Nanobody design against a tRNA intron endonuclease domain

The target is a tRNA intron endonuclease catalytic domain-containing protein from Candidatus Marsarchaeota.

Target sequence: MSSTLKDFWSIYSIYADLTDQGKKVAYDDELGCILQIKGEKRGYVPLSYDRPLTLKALVEKAKKLEELGWIAVLAIVDEHGTVTYYSVNTRPPSLELLN

Starting nanobody, numbered sequentially along the chain: EVQLVESGGGLVQPGGSLRLSCAASGFTFSNSFMAWFRQAPGKEREGVSGIFVDGDFTYYADSVKGRFTISSDNAKNTVYLQMNSLRPEDTAVYYCARLQIRKDSSGRYNQKVYWGKGTLVTVSS

In silico complex, binder last:
């Protein structure tokens, strides 16, 4: 199958898994992420086990989500369609609180 | 038996618009993941857009964002692709697809794709 079909399978797998957990989500084309519409503000960055983003691209996407008030979450889809989630935090602790 | 029948392809000038339709039968349309793929001569088949029927979830390839819109009419079991601002590089056979995930008796997820026969879109002066 083409890599483009694999991208669609990754998106489908993440959506199905989140829906099975009772979450309501939508895909945001501008961010390239799946956003949780209700409850916690989680933004899911889709990753396939065999087509990772560059570290730079991942950090940039996570920072964009965090700037918009979302918790950035990696959603990694393996070859069997199993999704594993990892929360990321790209913002350093605020030193302003120390003053 | 799952059947997907595409229509609406044709010849159009650059900058023009077309609307593709995919009439679906032989399965429960609600809660299905439906998609459009395309294949240009000498290229691999690539995904264009996807939709979860009854969900507020649509997905677009980067190359078509802002120009193409996927939608469904659940009463008619039909998926649409509205293609605007067409470019010569959009020339391809467009296929409707149903993507299905099923868990087998061993607990593994299996992926099944059902393809339509395709409809040709030619964007040329």
């Amino acid at each position: 199958m083409s890599s483009t079909l694999k991208d669609f399978w990754s998106i489908y797998s993440i959506y199905a898994d989140l829906t099975d957990q009772g979450k309501k989500v939508a895909y945001d084309d501008e961010l390239g992420c799946i956003l949780q519409i209700k409850g916690e503000k989680r933004g899911y960055v889709p990753l396939s086990y065999d087509r990772p983003l560059t570290l730079k691209a991942l950090v940039e996407k996570a920072k964009k989500l965090e700037e918009l008030g979302w918790i950035a979450v990696l959603a990694i889809v393996d070859e069997h369609g199993t999704v594993t989630y990892y929360s990321v935090n790209t913002r350093p602790p605020s030193l302003e609180l120390l003053n | 038996e799952v059947q997907l029948v595409e229509s609406g392809g044709g010849l159009v000038q650059p900058g023009g618009s077309l609307r593709l339709s995919c009439a679906a039968s032989g399965f429960t349309f609600s809660n299905s993941f439906m998609a459009w793929f395309r294949q240009a001569p000498g290229k691999e088949r690539e995904g264009v857009s996807g939709i979860f029927v009854d969900g507020d979830f649509t997905y677009y390839a980067d190359s078509v964002k802002g120009r193409f819109t996927i939608s469904s009419d659940n009463a008619k079991n039909t998926v649409y692709l509205q293609m605007n601002s067409l470019r010569p590089e959009d020339t391809a056979v467009y296929y409707c697809a149903r993507l299905q995930i099923r868990k087998d008796s061993s607990g593994r997820y299996n992926q099944k794709v059902y393809w339509g026969k395709g409809t040709l879109v030619t964007v040329s002066s």

All structures and binding changes here are computed predictions, not laboratory observations.

The first step makes D56->H and T58->I in CDR2 and I101->V in CDR3. The variant is a drop, predicted to bind worse than the starting design. Binder I101 lies against W9, Y12 and S13 of the target helix, with a backbone hydrogen bond to Y12. The shorter valine loses S13 and that bond, a plausible cost, while positions 56 and 58 stay peripheral. The starting design remains the current lead.

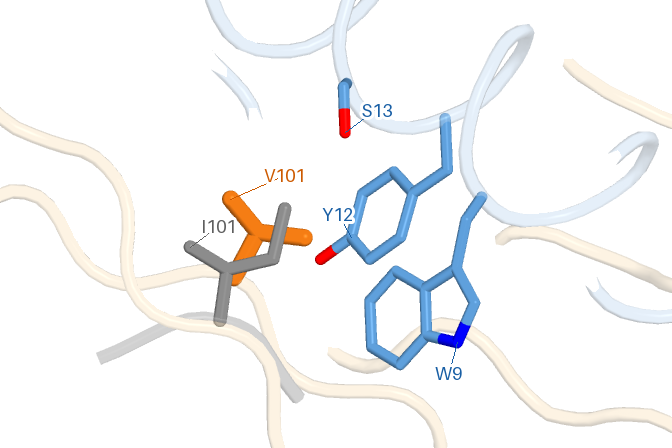
I101->V beside target W9, Y12 and S13, with the old side chain gray, the new one orange and target residues blue. Here and below, any dashes link polar atoms that lie close in one sampled model; only those that persist from model to model count as bonds in the text.

Next come F33->T in CDR1, D56->Y and T58->W. By the model's reckoning, this variant is a weaker binder than the current lead. It cannot be placed reliably on the target, so its contacts are unknown. Binder F33 had rested against target F8 and Y12, and a small, polar threonine may leave that aromatic patch uncovered, though the bulky CDR2 additions could also be responsible.

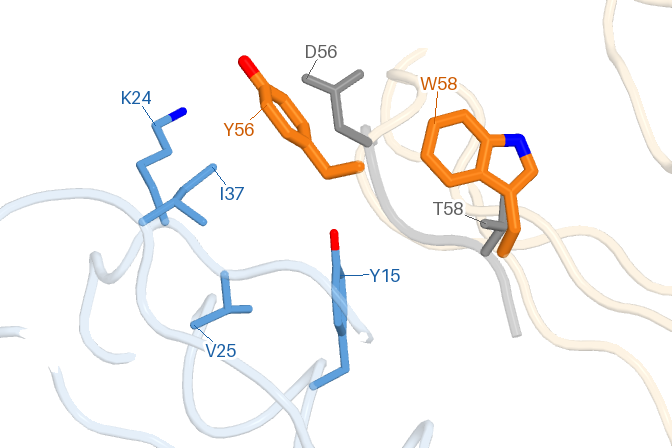
D56->Y and T58->W with target Y15, K24, V25 and I37.

This step tries F52->V, D56->R and F57->L in CDR2 with Q111->W in CDR3; binding drops, per the model. Again there is no trustworthy docked structure. In the current lead, F52 covers target Y12 and Y15, and F57 spans from helix residues I11 and Y15 to the V25–Y27 strand. Both rings go at once, but no individual mutation can be blamed.

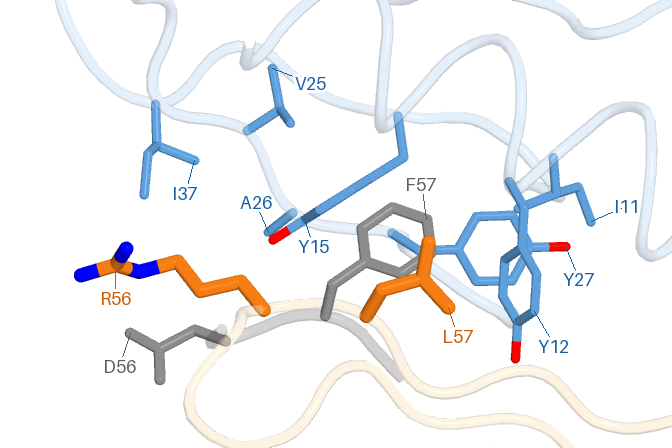
F57->L and D56->R with target I11, Y12, Y15 and V25–Y27.

The variant with G55->T, F57->P, I101->Y and R108->Y is a drop, with weaker predicted binding. Its placement is too uncertain to interpret. Replacing a flexible glycine and adding a rigid proline could distort CDR2, while the CDR3 mutations alter residues that contact the target helix and hydrogen-bond to target H80. The current lead stands.

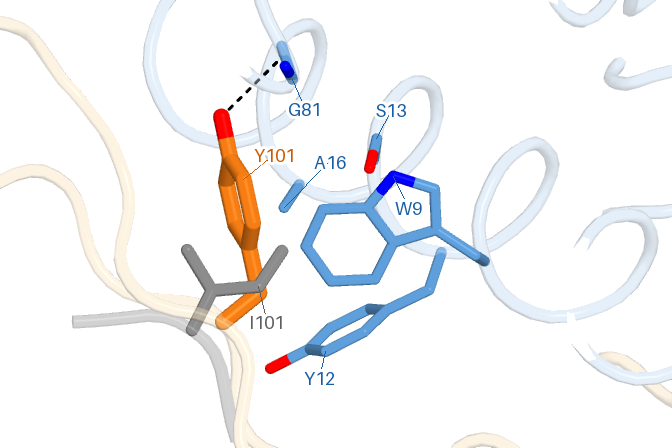
I101->Y with target W9, Y12, S13, A16 and G81.

By the model's reckoning, combining T58->I, Q100->T and I101->R gives a stronger binder than the current lead. Arginine keeps the isoleucine's contact with target Y12 and extends to form a salt bridge with D20 and a hydrogen bond to the G81 backbone. Binder D56 also gains backbone hydrogen bonds with target Y15 and Y27. Since I58 and T100 only graze the target, arginine is the likeliest contributor, although this step does not isolate it. All three mutations carry forward.

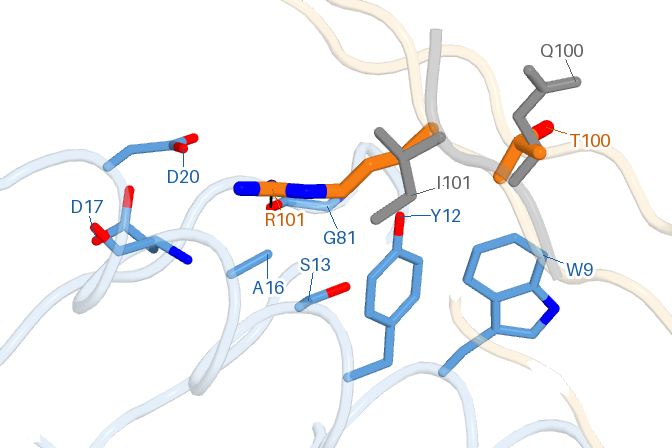
I101->R and Q100->T with target W9, Y12, A16, D20 and G81.

The next step tries T100->V, R101->F and Y109->K, all in CDR3; predicted binding falls. Phenylalanine spreads over target W9, Y12, S13 and G81 but cannot make arginine's polar bonds. At binder position 109, lysine retains a backbone hydrogen bond to target H80 but loses tyrosine's contact with G81. The added nonpolar surface apparently does not compensate, and the current lead is kept.

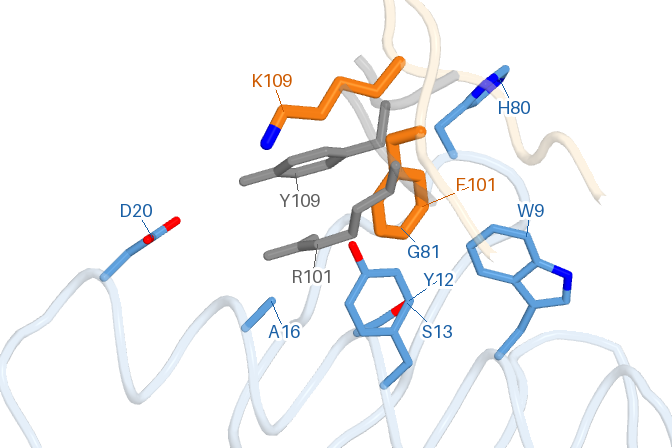
R101->F and Y109->K with target W9, Y12, S13, D20, H80 and G81.

The variant with R101->F alone is a drop, predicted to bind far worse. The ring meets target W9 and Y12, but the bonds to D20 and G81 vanish. Binder L99 also leaves target Y12, and binder Y109 releases H80 and G81. This isolates the position and suggests that arginine helps hold the surrounding CDR3 against the target.

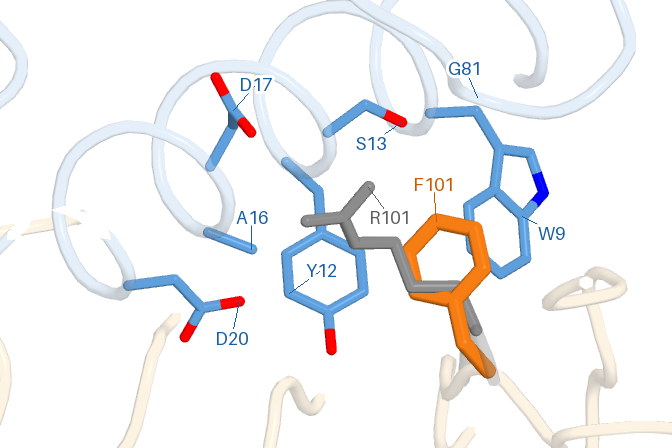
R101->F with target W9, Y12, S13, D20 and G81.

By the model's reckoning, F33->L, G50->Y, F57->K and Y59->R together make a far weaker binder than the current lead. The nanobody shifts on the target. Its new Y50 presses against target T4, L5 and F8, and K57 forms a salt bridge with D29, but binder A35 loses F8 and D56 loses its hold on Y15 and A26. A large ring replacing glycine may crowd the helix, and the new charges may suit this nonpolar surface poorly.

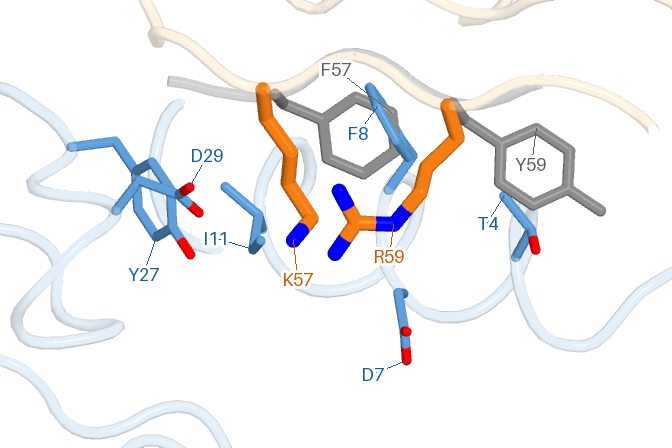
F57->K and Y59->R with target T4, F8, I11, Y27 and D29, with the old binder laid onto the new pose.

This step tries R101->K alone; modelled binding declines. Lysine preserves the positive charge, the contact with target Y12 and the hydrogen bond to G81. However, the D20 salt bridge disappears, as does the backbone bond between binder Y109 and target H80. Charge alone seems insufficient, perhaps because arginine's longer reach and broad guanidinium group offer more ways to bond. R101 stays.

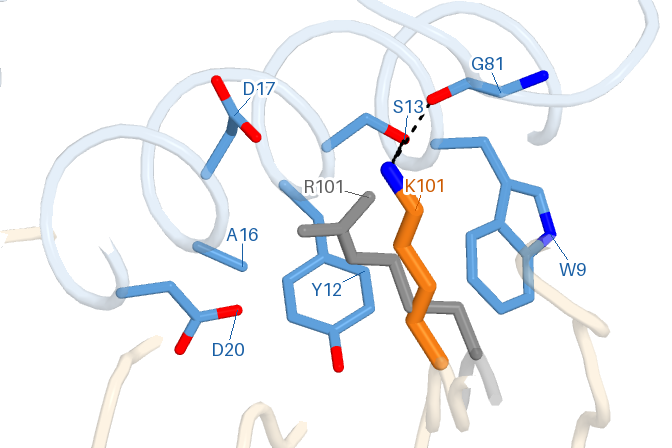
R101->K with target Y12, S13, D20 and G81.

The variant with F57->L, R101->K and K112->A is a drop, expected to bind less well. Lysine again misses target D20, and binder Y109 comes away from H80 and G81. L57 keeps target I11 and Y15 but not Y27, while position 112 only skims W9 with either side chain. R101->K is unfavorable by itself, so this result says little about its companions.

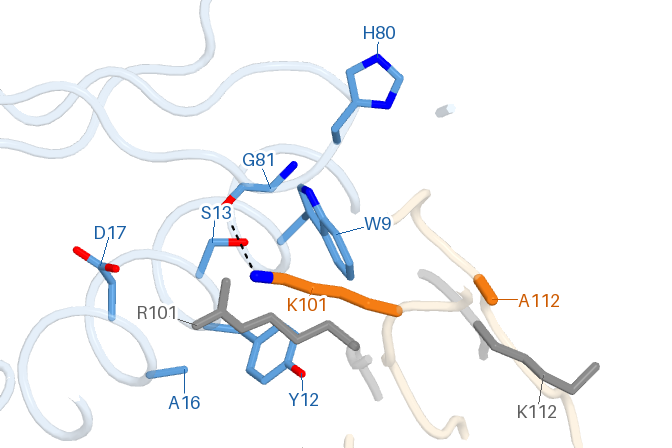
R101->K and K112->A with target W9, Y12, H80 and G81.

By the model's reckoning, Q111->W alone gives a weaker binder than the current lead. Glutamine touches target W9, and tryptophan extends that contact to Y12 and S13. Meanwhile, binder Y109 loses its backbone bond with target H80 and its contact with G81. The bulky ring may gain helix surface at the expense of CDR3's fit against the neighboring target loop.

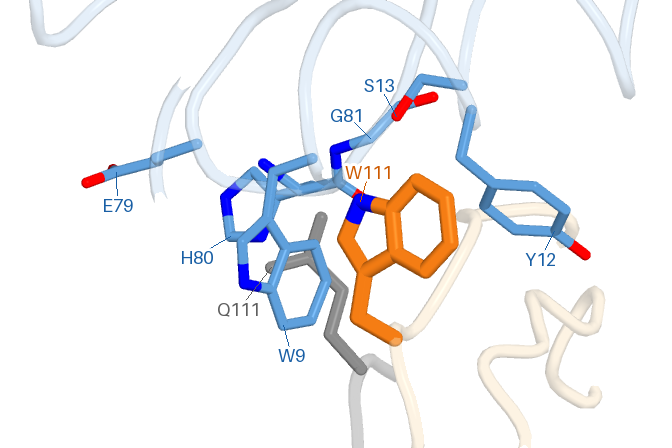
Q111->W with target W9, Y12, S13, H80 and G81.

The next step tries A35->M in CDR1 with D56->K and F57->I; binding weakens, per the model. M35 still meets target F8, and I57 keeps I11, Y15 and Y27. K56 retains the backbone bond with target Y27 but loses the one to Y15, which instead bonds to binder D54. Binder V113 leaves target W9. These modest exchanges do not clearly explain the decline, and the current lead is unchanged.

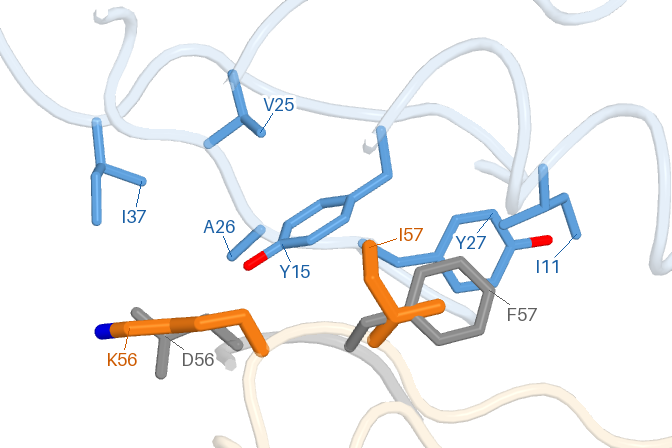
D56->K and F57->I with target I11, Y15, A26, Y27 and I37.

The variant with F57->L alone is a keeper, predicted to bind the target better. Leucine touches the same target I11, Y15 and Y27, so an aromatic ring appears unnecessary here. In the framework, binder G47 gains a backbone hydrogen bond to target T4, and K65 meets D29. R101 loses its D20 salt bridge, so that bond alone cannot account for arginine's value. The smaller side chain may let the nanobody settle better, though the contacts do not establish this. This becomes the current lead.

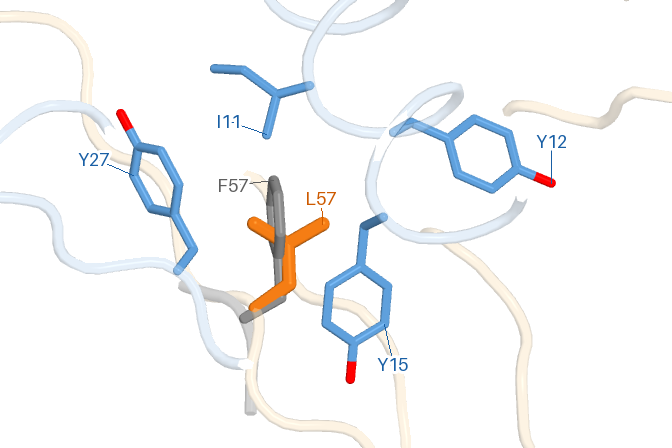
F57->L with target I11, Y12, Y15 and Y27.

By the model's reckoning, T100->E, R101->L and N110->S make a far weaker binder than the current lead. Leucine lies along target W9, Y12 and S13 but gives up arginine's contact with A16 and hydrogen bond to G81. Binder Y109 gains a bond to target D20, while G47 loses its bond to T4. E100 stays marginal and S110 makes no lasting contact. The result fits a preference for arginine at 101, although the new negative charge may also matter.

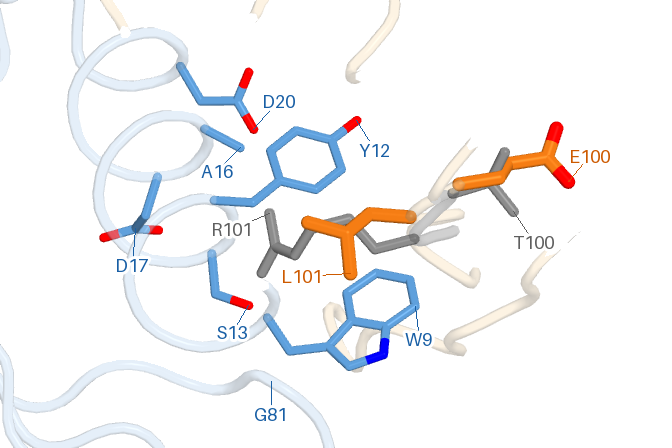
R101->L and T100->E with target W9, Y12, S13, A16 and G81.

This step tries F52->T, D56->L, Q111->R and K112->Y; binding rises, per the model. T52 still touches target Y12 and Y15 despite its smaller size. L56 keeps the backbone bond with target Y27 and lays a nonpolar side chain against Y15, K24 and A26. R111 retains target W9, reaches H80 and G81, and hydrogen-bonds to the E79 backbone, while Y112 remains peripheral. Target I11 passes from binder L57 and Y59 to F33. Positions 56 and 111 offer the clearest explanations, but neither is isolated. All four mutations enter the current lead.

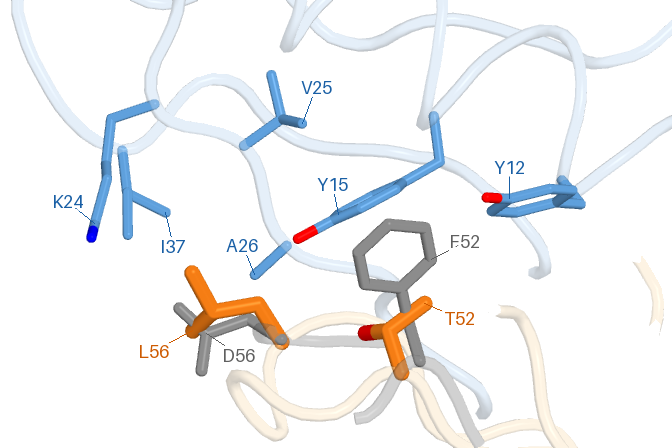
D56->L and F52->T with target Y12, Y15, K24, V25 and A26.

The variant with Y109->W, Y112->R and V113->L is a drop, with lower predicted affinity. Binder Y109 now hydrogen-bonds to target D20, whereas tryptophan, lacking the hydroxyl, only brushes that region. L113 gains target L5, and R112 stays marginal. Losing the D20 bond is a plausible cost, but the framework's contacts with target S2–T4 also rearrange.

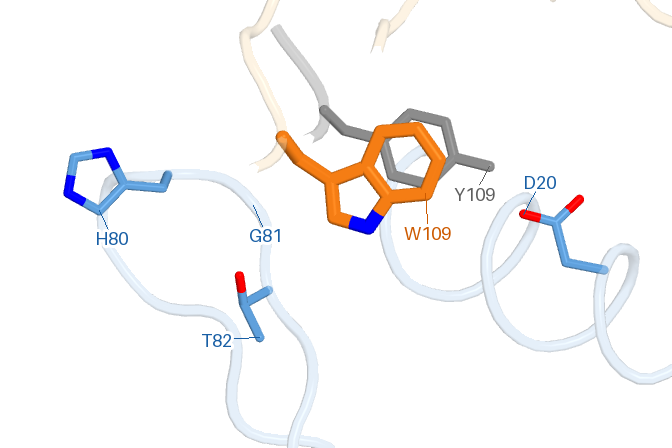
Y109->W with target D20, H80, G81 and T82.

By the model's reckoning, T52->W, D54->W and T100->E give a far weaker binder than the current lead. W52 adds target A16 to its Y12 and Y15 contacts, but W54 loses aspartate's hydrogen bond to Y15 and finds no stable partner. Binder L56 also loses its packing against target Y15 and K24, though it gains a backbone bond to Y15. Two large rings may disrupt the fit of CDR2. E100, still scarcely in contact, could also contribute.

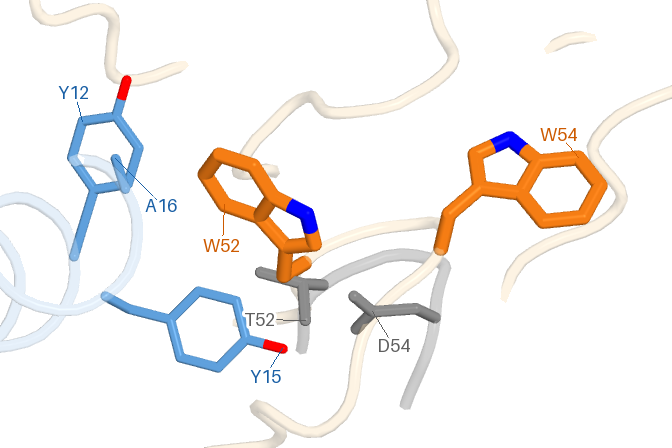
T52->W and D54->W with target Y12, Y15 and A16.

The best design overall carries F52->T, D56->L, F57->L, T58->I, Q100->T, I101->R, Q111->R and K112->Y. It is predicted to bind far better than the start, with a confidently modelled interface.

Final sequence: EVQLVESGGGLVQPGGSLRLSCAASGFTFSNSFMAWFRQAPGKEREGVSGITVDGLLIYYADSVKGRFTISSDNAKNTVYLQMNSLRPEDTAVYYCARLTRRKDSSGRYNRYVYWGKGTLVTVSS

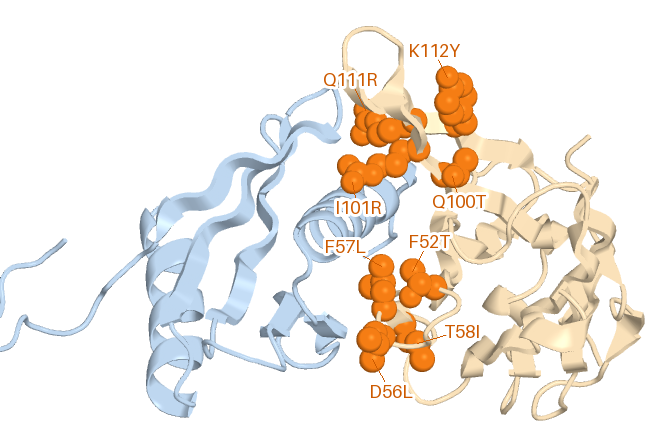
The final complex, with the target pale blue, the binder pale orange and side chains that differ from the start as orange spheres.

The predictions favor a binder that covers the nonpolar face of the target helix, from L5 through F8, W9, I11 and Y12 to Y15. Binder F33, A35, F37, Y59 and L99 supply much of that cover with aromatic and aliphatic side chains, though none is tested alone. In CDR2, they favor moderate sizes: threonine at 52, leucine at 56 and 57, and aspartate at 54 to hydrogen-bond with target Y15. The backbone at 56 pairs with target Y27, and framework K65 forms a salt bridge with target D29.

Around target D20 and the E79–G81 loop, the predictions favor long side chains that donate hydrogen bonds. Arginine at 101 has the firmest support, beating both lysine and phenylalanine in single substitutions, and in the final model it bonds to target D20 and the A16 backbone. Binder Y109 also reaches D20, while R111 links target W9 to the loop.

The predictions argue against replacing R101 or putting tryptophan at 111. With less certainty, since these mutations come in groups, they also disfavor large rings at 50 and 54, tryptophan at 52 or 109, positive charges at 57 and 59, and glutamate at 100. Extra bulk that touches more of the helix repeatedly fails to improve predicted binding when nearby hydrogen bonds are lost.